# Reshaping a nanobody against TsaE

Our target is the tRNA threonylcarbamoyladenosine biosynthesis protein TsaE from Chitinophagales: MTKNFSLSSLERLPDLASEIFLFCPNKKIFALSGEMGSGKTTLIGALCRMLGVKDRVTSPTFPIVNEYYATGRISHIDLYRLNSISEVLNIGIEEYLAGNEYCFIEWPQLIKILLPSDTVFIKIECDKEKRKITITSS

Our starting binder is this nanobody: QVQLQESGGGLVQPGGSLRLSCAASGSISSDNVVGWYRQVPGKERELVATIASNGAAFFADSARGRFTISRGNAKNTVYLQMNNLKPEDTAVYYCWSGNVRDWDADTWGQGTQVTVSS

Folding the sequences together gives this model.
């Protein structure tokens, strides 16, 4: 199933986040793609706020994984700096994917074959300040 | 700067209901998530529910199915309807507002006591 959102800017992010959760009930694994600066981390922050995260959500580009706690553990993974599936397996990504816990993955292209069948894919396309956001859920 | 004020707490018997109100002193931005946390003495505050400006909500497991969260017609008010209350729901309930762009602008109310006891 696919749902599209068009934004003139990154406004009303909590509303967008809530609509994503409504479209994807009971989904825990979210894979976000989009070019650098497209708003992936910003959207993940809004999703985390809806889950009750109080701590600042920042890009985990260097530590690879950030963890937040609200209604349980929430994992935020950025694969930008990794170059092979072998490197991703070495960080133990399978444990994050196997849990019944929220997991948000930026730059998921290397691991598409590893992602569970119920993974939600979010694509952010930019045209200046406008955003087209495509949600694909099984 | 928006201020939050809770009301509606009190003493109720098990199985009873309460409706908490969170009134904001001004407009709450559509970039804010509003929600309810609760705290039992000696423990960390825990999430109960959140709501976006479009009325869509998220619930912690302890609240799902028994509680609902809504925005009021009078704007700047958020309600938590608590049904089938249990002794373990006894806590101070805090209204919270978090901005998705300014993580330093979080606002908390002063809290309202809910006591569930026979």
């Amino acid at each position: 199933m696919t749902k599209n959102f068009s934004l003139s800017s990154l406004e009303r992010l909590p509303d967008l986040a809530s609509e994503i959760f409504l479209f994807c009930p009971n989904k825990k694994i979210f894979a976000l793609s989009g070019e650098m600066g497209s708003g992936k981390t910003t959207l993940i922050g809004a999703l985390c706020r809806m889950l009750g995260v109080k701590d600042r959500v920042t890009s985990p580009t260097f530590p690879i994984v950030n963890e937040y706690y609200a209604t349980g553990r929430i994992s935020h993974i950025d694969l930008y700096r990794l170059n092979s599936i072998s490197e991703v397996l070495n960080i133990g990504i399978e444990e994050y994917l196997a849990g019944n816990e929220y997991c948000f993955i930026e730059w998921p292209q290397l691991i598409k074959i590893l992602l569970p069948s119920d993974t939600v894919f979010i694509k952010i396309e930019c045209d200046k300040e406008k955003r087209k956001i495509t949600i694909t859920s099984s | 700067q928006v201020q939050l004020q809770e009301s509606g707490g009190g003493l109720v018997q098990p199985g009873g209901s309460l409706r908490l109100s969170c009134a904001a002193s001004g407009s709450i931005s559509s970039d804010n998530v509003v929600g309810w946390y609760r705290q039992v003495p000696g423990k960390e505050r825990e999430l109960v529910a959140t709501i976006a400006s479009n009325g869509a909500a998220f619930f912690a497991d302890s609240a799902r199915g028994r509680f609902t969260i809504s925005r009021g017609n009078a704007k700047n008010t958020v309600y938590l309807q608590m049904n089938n209350l249990k002794p373990e729901d006894t806590a101070v309930y805090y209204c919270w507002s978090g901005n998705v762009r300014d993580w330093d602008a979080d606002t908390w109310g002063q809290g309202t006591q809910v006591t569930v006891s026979s």

Everything we say about binding is estimated from computed structures, and none of it has been tested experimentally. Numbering is sequential along each chain, with no antibody scheme.

Let's look at the site. The nanobody meets one helical stretch of the target around L10 to L22, another around G45 to L51, and the loop that follows, G52 to V57. Hydrophobic residues such as P14 and M50 lie between acidic ones (E11, D15, E19) and basic ones (R49, K54, R56). Each round changes the binder, working from the baseline, our best design so far.

## Round 1: F58L

We begin in CDR2, where F58 rests against target L51 and T71. Under the F58L variant, interaction with the target is predicted to be essentially unaffected, so we keep phenylalanine. Leucine meets target F21 and M50 instead, apparently trading one hydrophobic patch for a comparable one.

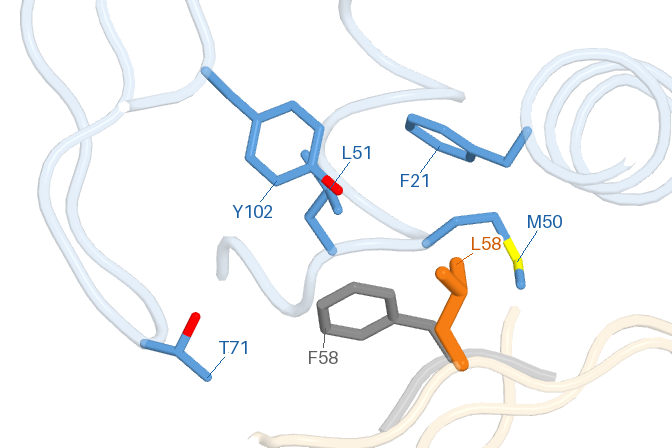
F58L is shown with the old side chain in gray, the new one in orange, and target F21, M50, L51 and T71 in blue. The close-ups each come from a single predicted structure, whose polar contacts are dashed; the description keeps to bonds found in a majority of the models.

## Round 2: N54R+N99I+D106E

In CDR2, N54 hydrogen-bonds to target D15, S18 and E19. In CDR3, N99 holds target R49 through its backbone, and D106 holds it through a salt bridge. What this trio does, basically, is reduce predicted binding sharply, and we drop it.

Arginine loses the bonds to target S18 and E19 and approaches the like-charged R12. Isoleucine keeps the backbone bond, while glutamate only grazes R49. The rearranged polar contacts may contribute, but we can't single out a cause.

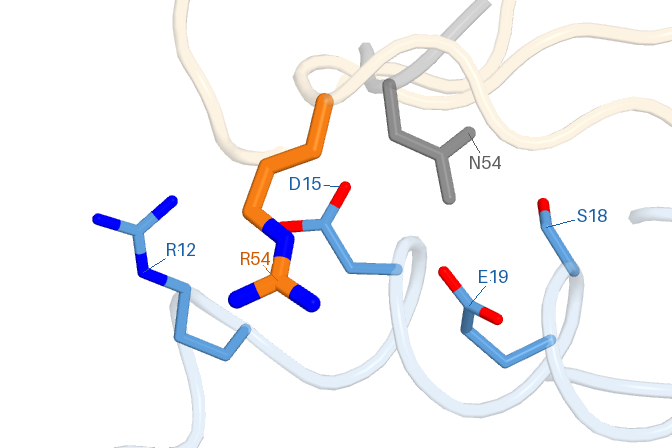
N54R appears beside target R12, D15, S18 and E19.

## Round 3: V33Y

V33, in CDR1, nestles against target P14, R49 and M50. Set against the baseline, V33Y is judged to bind worse in the model, so valine stays. Tyrosine keeps those neighbors and bonds to the backbone of target A46, but binder W96 and V100 lose contact with R49, and binder A52 with M50. The ring probably crowds them away.

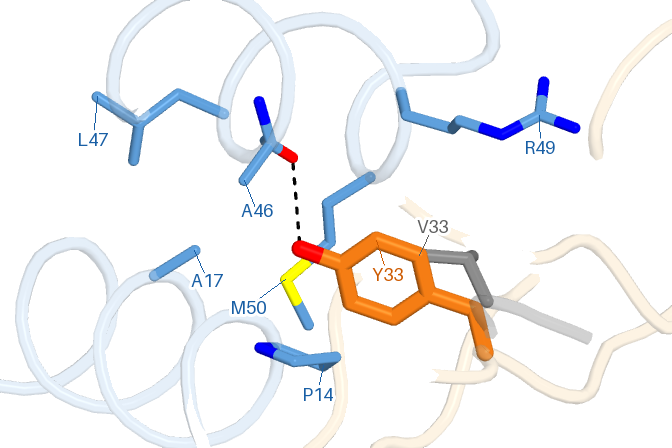
V33Y is drawn with target P14, A46, R49 and M50.

## Round 4: A52E+W96Q+D106H

A52, in CDR2, sits against target P14 and M50, while W96 and D106 of CDR3 engage target R49. Here the substitutions lower predicted binding greatly, and we set them aside. The variant can't be placed reliably, so its contacts are unknown. Forcing a charged glutamate into a snug hydrophobic spot is one plausible problem.

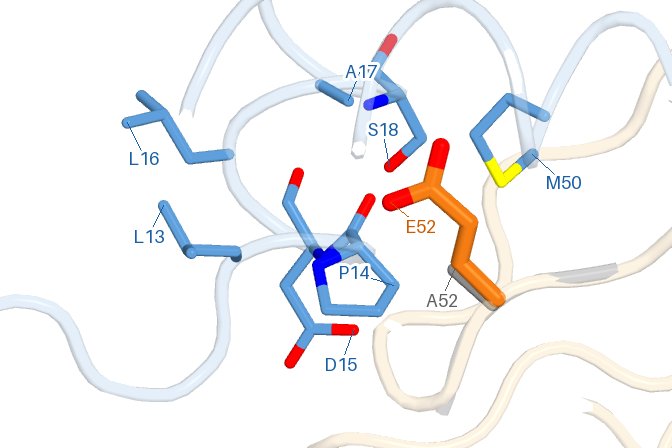
A52E is overlaid on the earlier design's pose, near target P14, D15 and M50.

## Round 5: T50E+N54H+N99W

Binder T50, in CDR2, touches target M50 and hydrogen-bonds to its backbone. N54 bonds to target D15, S18 and E19, and N99 to target R49. What this combination produces is much weaker predicted binding, so the baseline stands. Again, no dependable arrangement emerges. Glutamate may be unable to replace threonine's short hydrogen-bond donor, though either companion could also matter.

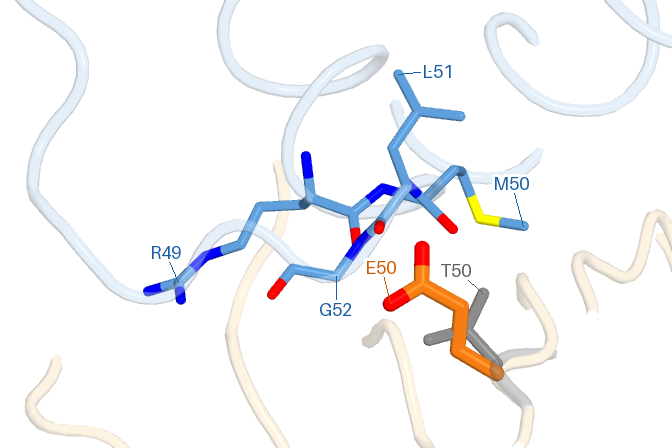
T50E is laid onto the earlier pose beside target R49, M50, L51 and G52.

## Round 6: D106T

Now we change only D106, the salt-bridge partner of target R49. Engineered into the baseline, D106T is predicted to tighten binding, and we carry it forward.

Threonine hydrogen-bonds to R49. Elsewhere, binder S30 and D31 gain contacts with target E11, and W103 with target V53, while R101 loses its bond to target L10. The salt bridge seems dispensable, and the gain may come from this wider settling.

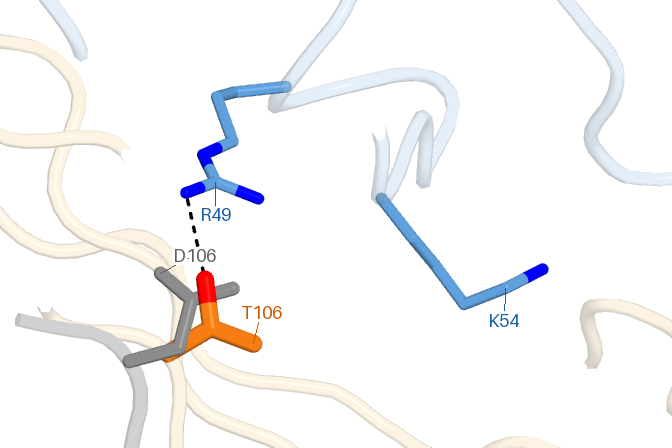
D106T is shown with target R49 and K54.

## Round 7: T50L+W103F+D104W

T50 bonds to the backbone of target M50. In CDR3, W103 spreads across target G45, R49 and V53 through V57, and D104 pairs with target R56. Under this variant, interaction is expected to be strongly disfavored, and we leave it behind. The modeled placement is too uncertain to read. Still, removing a hydroxyl, a broad ring and a charge could undo several anchors at once.

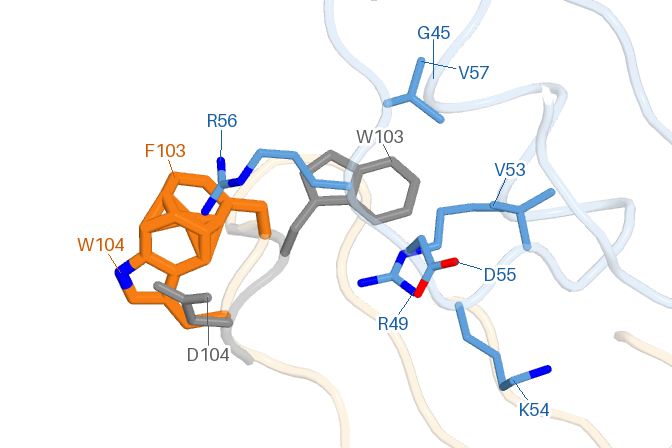
W103F+D104W is superimposed on the earlier pose, with target G45, R49 and V53 through V57.

## Round 8: S30G+A52L+G98N

S30, in CDR1, bonds to the backbone of target E11. A52 touches target P14 and M50, and G98 of CDR3 just brushes target R49. What these substitutions do is cut modeled binding heavily, so none is kept.

Asparagine gains a bond to R49, but glycine has no stable contact, and leucine shifts to target S18 and M50. Binder V33 and S53 lose contacts with target P14 and D15, respectively. Perhaps extra bulk at binder position 52 pushes that helix away.

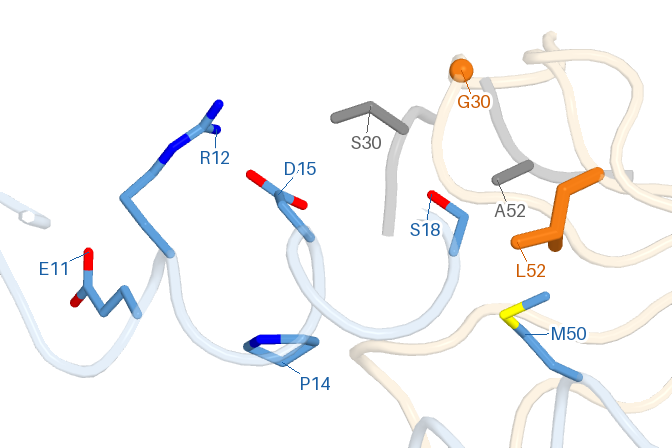
A52L+S30G appears with target E11, P14, S18 and M50.

## Round 9: T50N+V100I+D102G

T50 holds target M50, V100 of CDR3 fits among target L13, P14, A46 and R49, and D102 has no lasting target contact. Compared with the baseline, this variant's computed binding is judged far worse, and we discard it. With no trustworthy placement, contacts can't tell us why. Altered fit or a more flexible CDR3 are both possible.

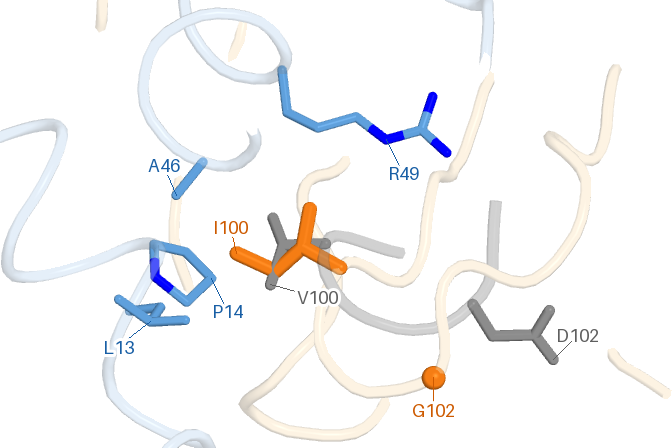
V100I+D102G is drawn with target L13, P14, A46 and R49.

## Round 10: S30R+T50S+N54K

All three positions make hydrogen bonds to the target: S30 to E11, T50 to M50, and N54 to D15, S18 and E19. Here the substitutions keep predicted binding about steady, and the baseline stays.

Arginine forms a salt bridge with E11, and serine preserves the bond to M50, suggesting that a small hydroxyl suffices. Lysine approaches target R12, as arginine did in round 2, so that repulsion may be mild, or offset here.

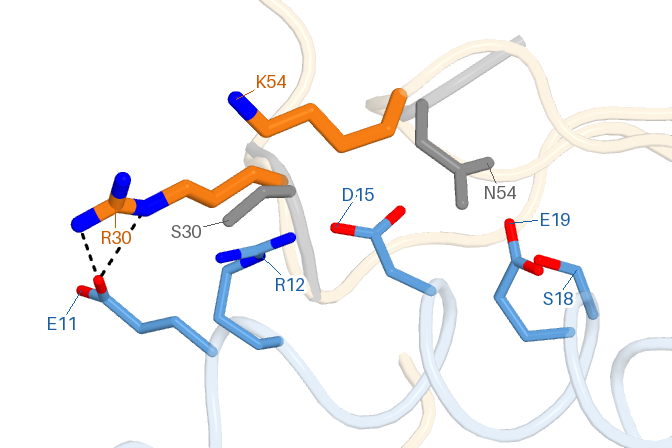
N54K+S30R is shown near target E11, R12 and D15.

## Round 11: D31L+A56F+W96H

D31, in CDR1, contacts target E11. A56, in CDR2, scarcely reaches target S18, L22 and M50, and W96 leans on target R49. What this set produces, where the target is concerned, is tighter predicted binding. It becomes the baseline.

Phenylalanine now lies along target S18, E19 and L22, and leucine still touches E11. Histidine hardly meets R49, and binder T106 loses its bond there. Filling the gap beside the helix plausibly helps, as might removing an acid near E11, but neither is tested alone.

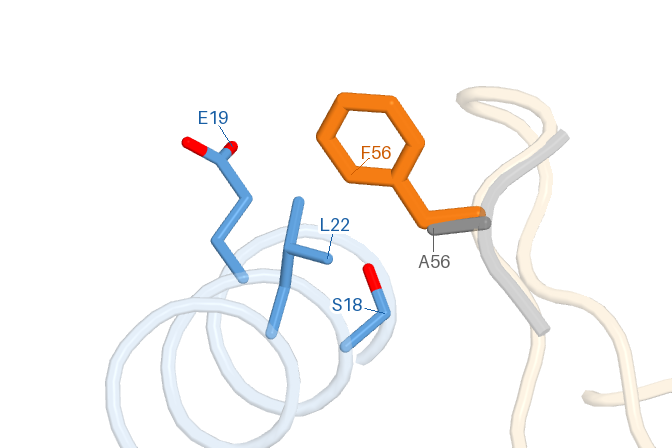
A56F appears with target S18, E19 and L22.

## Round 12: L31Y+N54R+W103E

L31 touches target E11, N54 bonds to target D15 and S18, and W103 covers target G45, R49 and the following loop. Engineered into the baseline, these substitutions loosen modeled binding severely, and we pass on them. No convincing complex emerges. Losing tryptophan's broad surface is a reasonable suspect, though the other changes may share the blame.

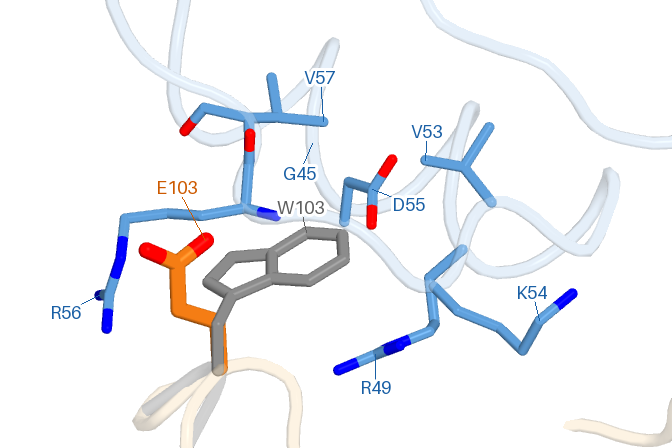
W103E is placed on the earlier pose among target G45, R49 and V53 through V57.

## Round 13: N54S+R101I+T106D

N54 bonds to target D15 and S18. In CDR3, R101 only skims target L10 and T42, and T106 is barely within reach of target R49. Under this variant, interaction is predicted to be favored, and we adopt all three substitutions.

Serine keeps the bond to S18, isoleucine settles against target L10 and L13, and aspartate restores the R49 salt bridge. The new hydrophobic contact may well help. Given round 6, we can't assume the returning aspartate does.

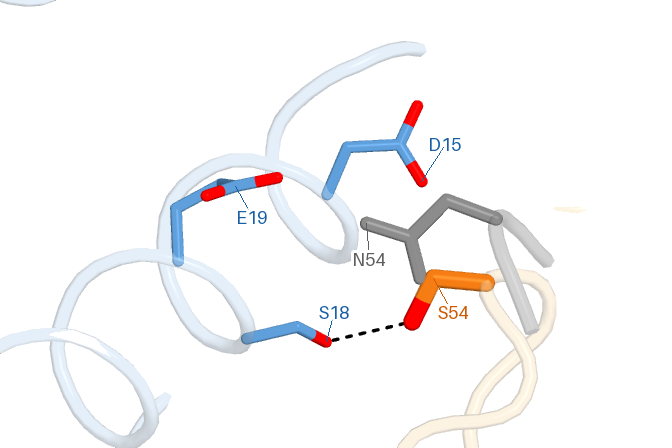
N54S is drawn beside target D15, S18 and E19.

## Round 14: S53T+S54D+F56L

In CDR2, S53 lightly touches target P14 and D15, S54 bonds to target S18, and F56 now covers target S18, F21 and L22. What this change does, basically, is reduce expected binding by a wide margin, so the baseline holds.

Threonine and aspartate make backbone bonds to D15, but aspartate brings its charge close to target D15 and E19. Leucine reaches only E19. Repulsion and lost aromatic packing probably combine.

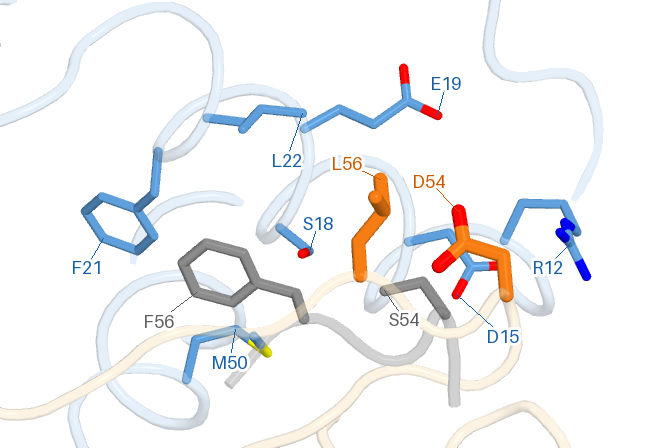
F56L+S54D is shown with target D15, S18, E19, F21 and L22.

## Round 15: F58I+V100M+W103Y

F58 meets target L51 and T71, V100 sits among target L13, P14, A46 and R49, and W103 spans target G45, R49 and the loop. Weighed against the baseline, the variant's predicted binding is judged roughly equivalent, and we don't adopt it.

Isoleucine contacts target F21, M50 and L51, and methionine swaps target R49 for M50. Tyrosine covers less but retains target R49 and D55 through V57. Preserving hydrophobic and aromatic character seems enough here.

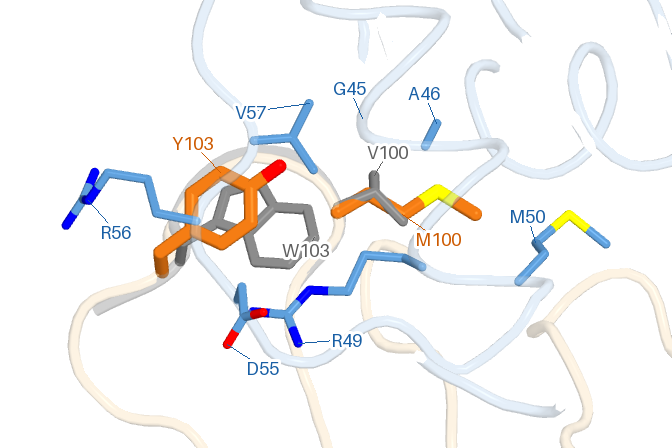
W103Y+V100M appears with target A46, R49, M50 and D55 through V57.

## Round 16: V33L

In this baseline, V33 rests on target R49 and M50. Here V33L lowers predicted binding steeply, and we keep valine. Leucine adds contact with target P14, but binder T50 loses its bond to target M50, and binder A52 loses its packing there. As with tyrosine, a larger side chain seems to displace its neighbors.

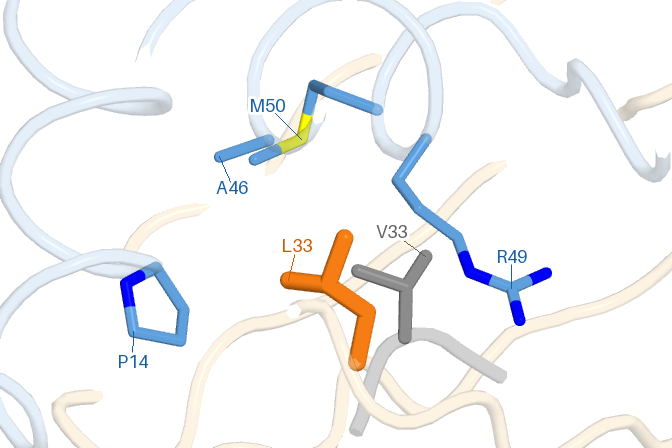
V33L is drawn with target P14, A46, R49 and M50.

## The resulting design: D31L+N54S+A56F+W96H+R101I

Our best design comes from round 13 and is predicted to bind far better than the start: QVQLQESGGGLVQPGGSLRLSCAASGSISSLNVVGWYRQVPGKERELVATIASSGFAFFADSARGRFTISRGNAKNTVYLQMNNLKPEDTAVYYCHSGNVIDWDADTWGQGTQVTVSS

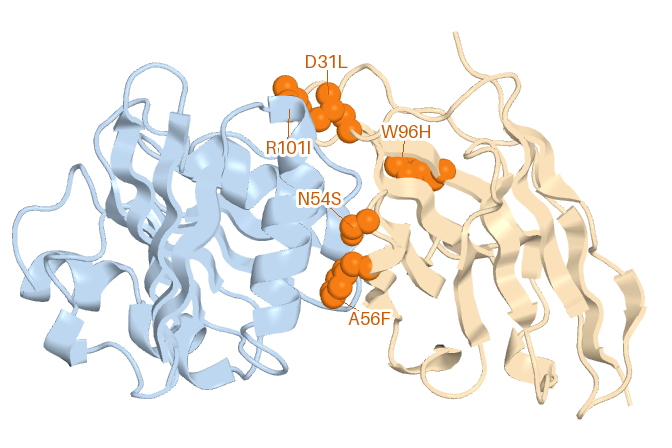
The whole complex shows the target in pale blue and the binder in pale orange, with side chains that differ from the start as orange spheres.

So what does this target want? At the center, the predictions favor compact binder residues around target M50: valine at 33, alanine at 52 and a small hydroxyl at 50. Around them, they favor hydrophobic coverage, with binder F56 on target F21 and L22, I101 on target L10 and L13, and nonpolar side chains at 31, 58 and 100.

Along the target's basic stretch, they favor a broad aromatic at binder position 103, supported by framework Y37 and W108 on target K54 and by D104 on target R56. Either aspartate or threonine can serve at 106.

The clearest thing to avoid is extra bulk at binder position 33. Larger residues at 52, loss of the hydroxyl at 50, and acids at 54 or 103 also look unfavorable, with a small polar residue the safer choice at 54. Those lessons come from combined substitutions, so we hold them more loosely.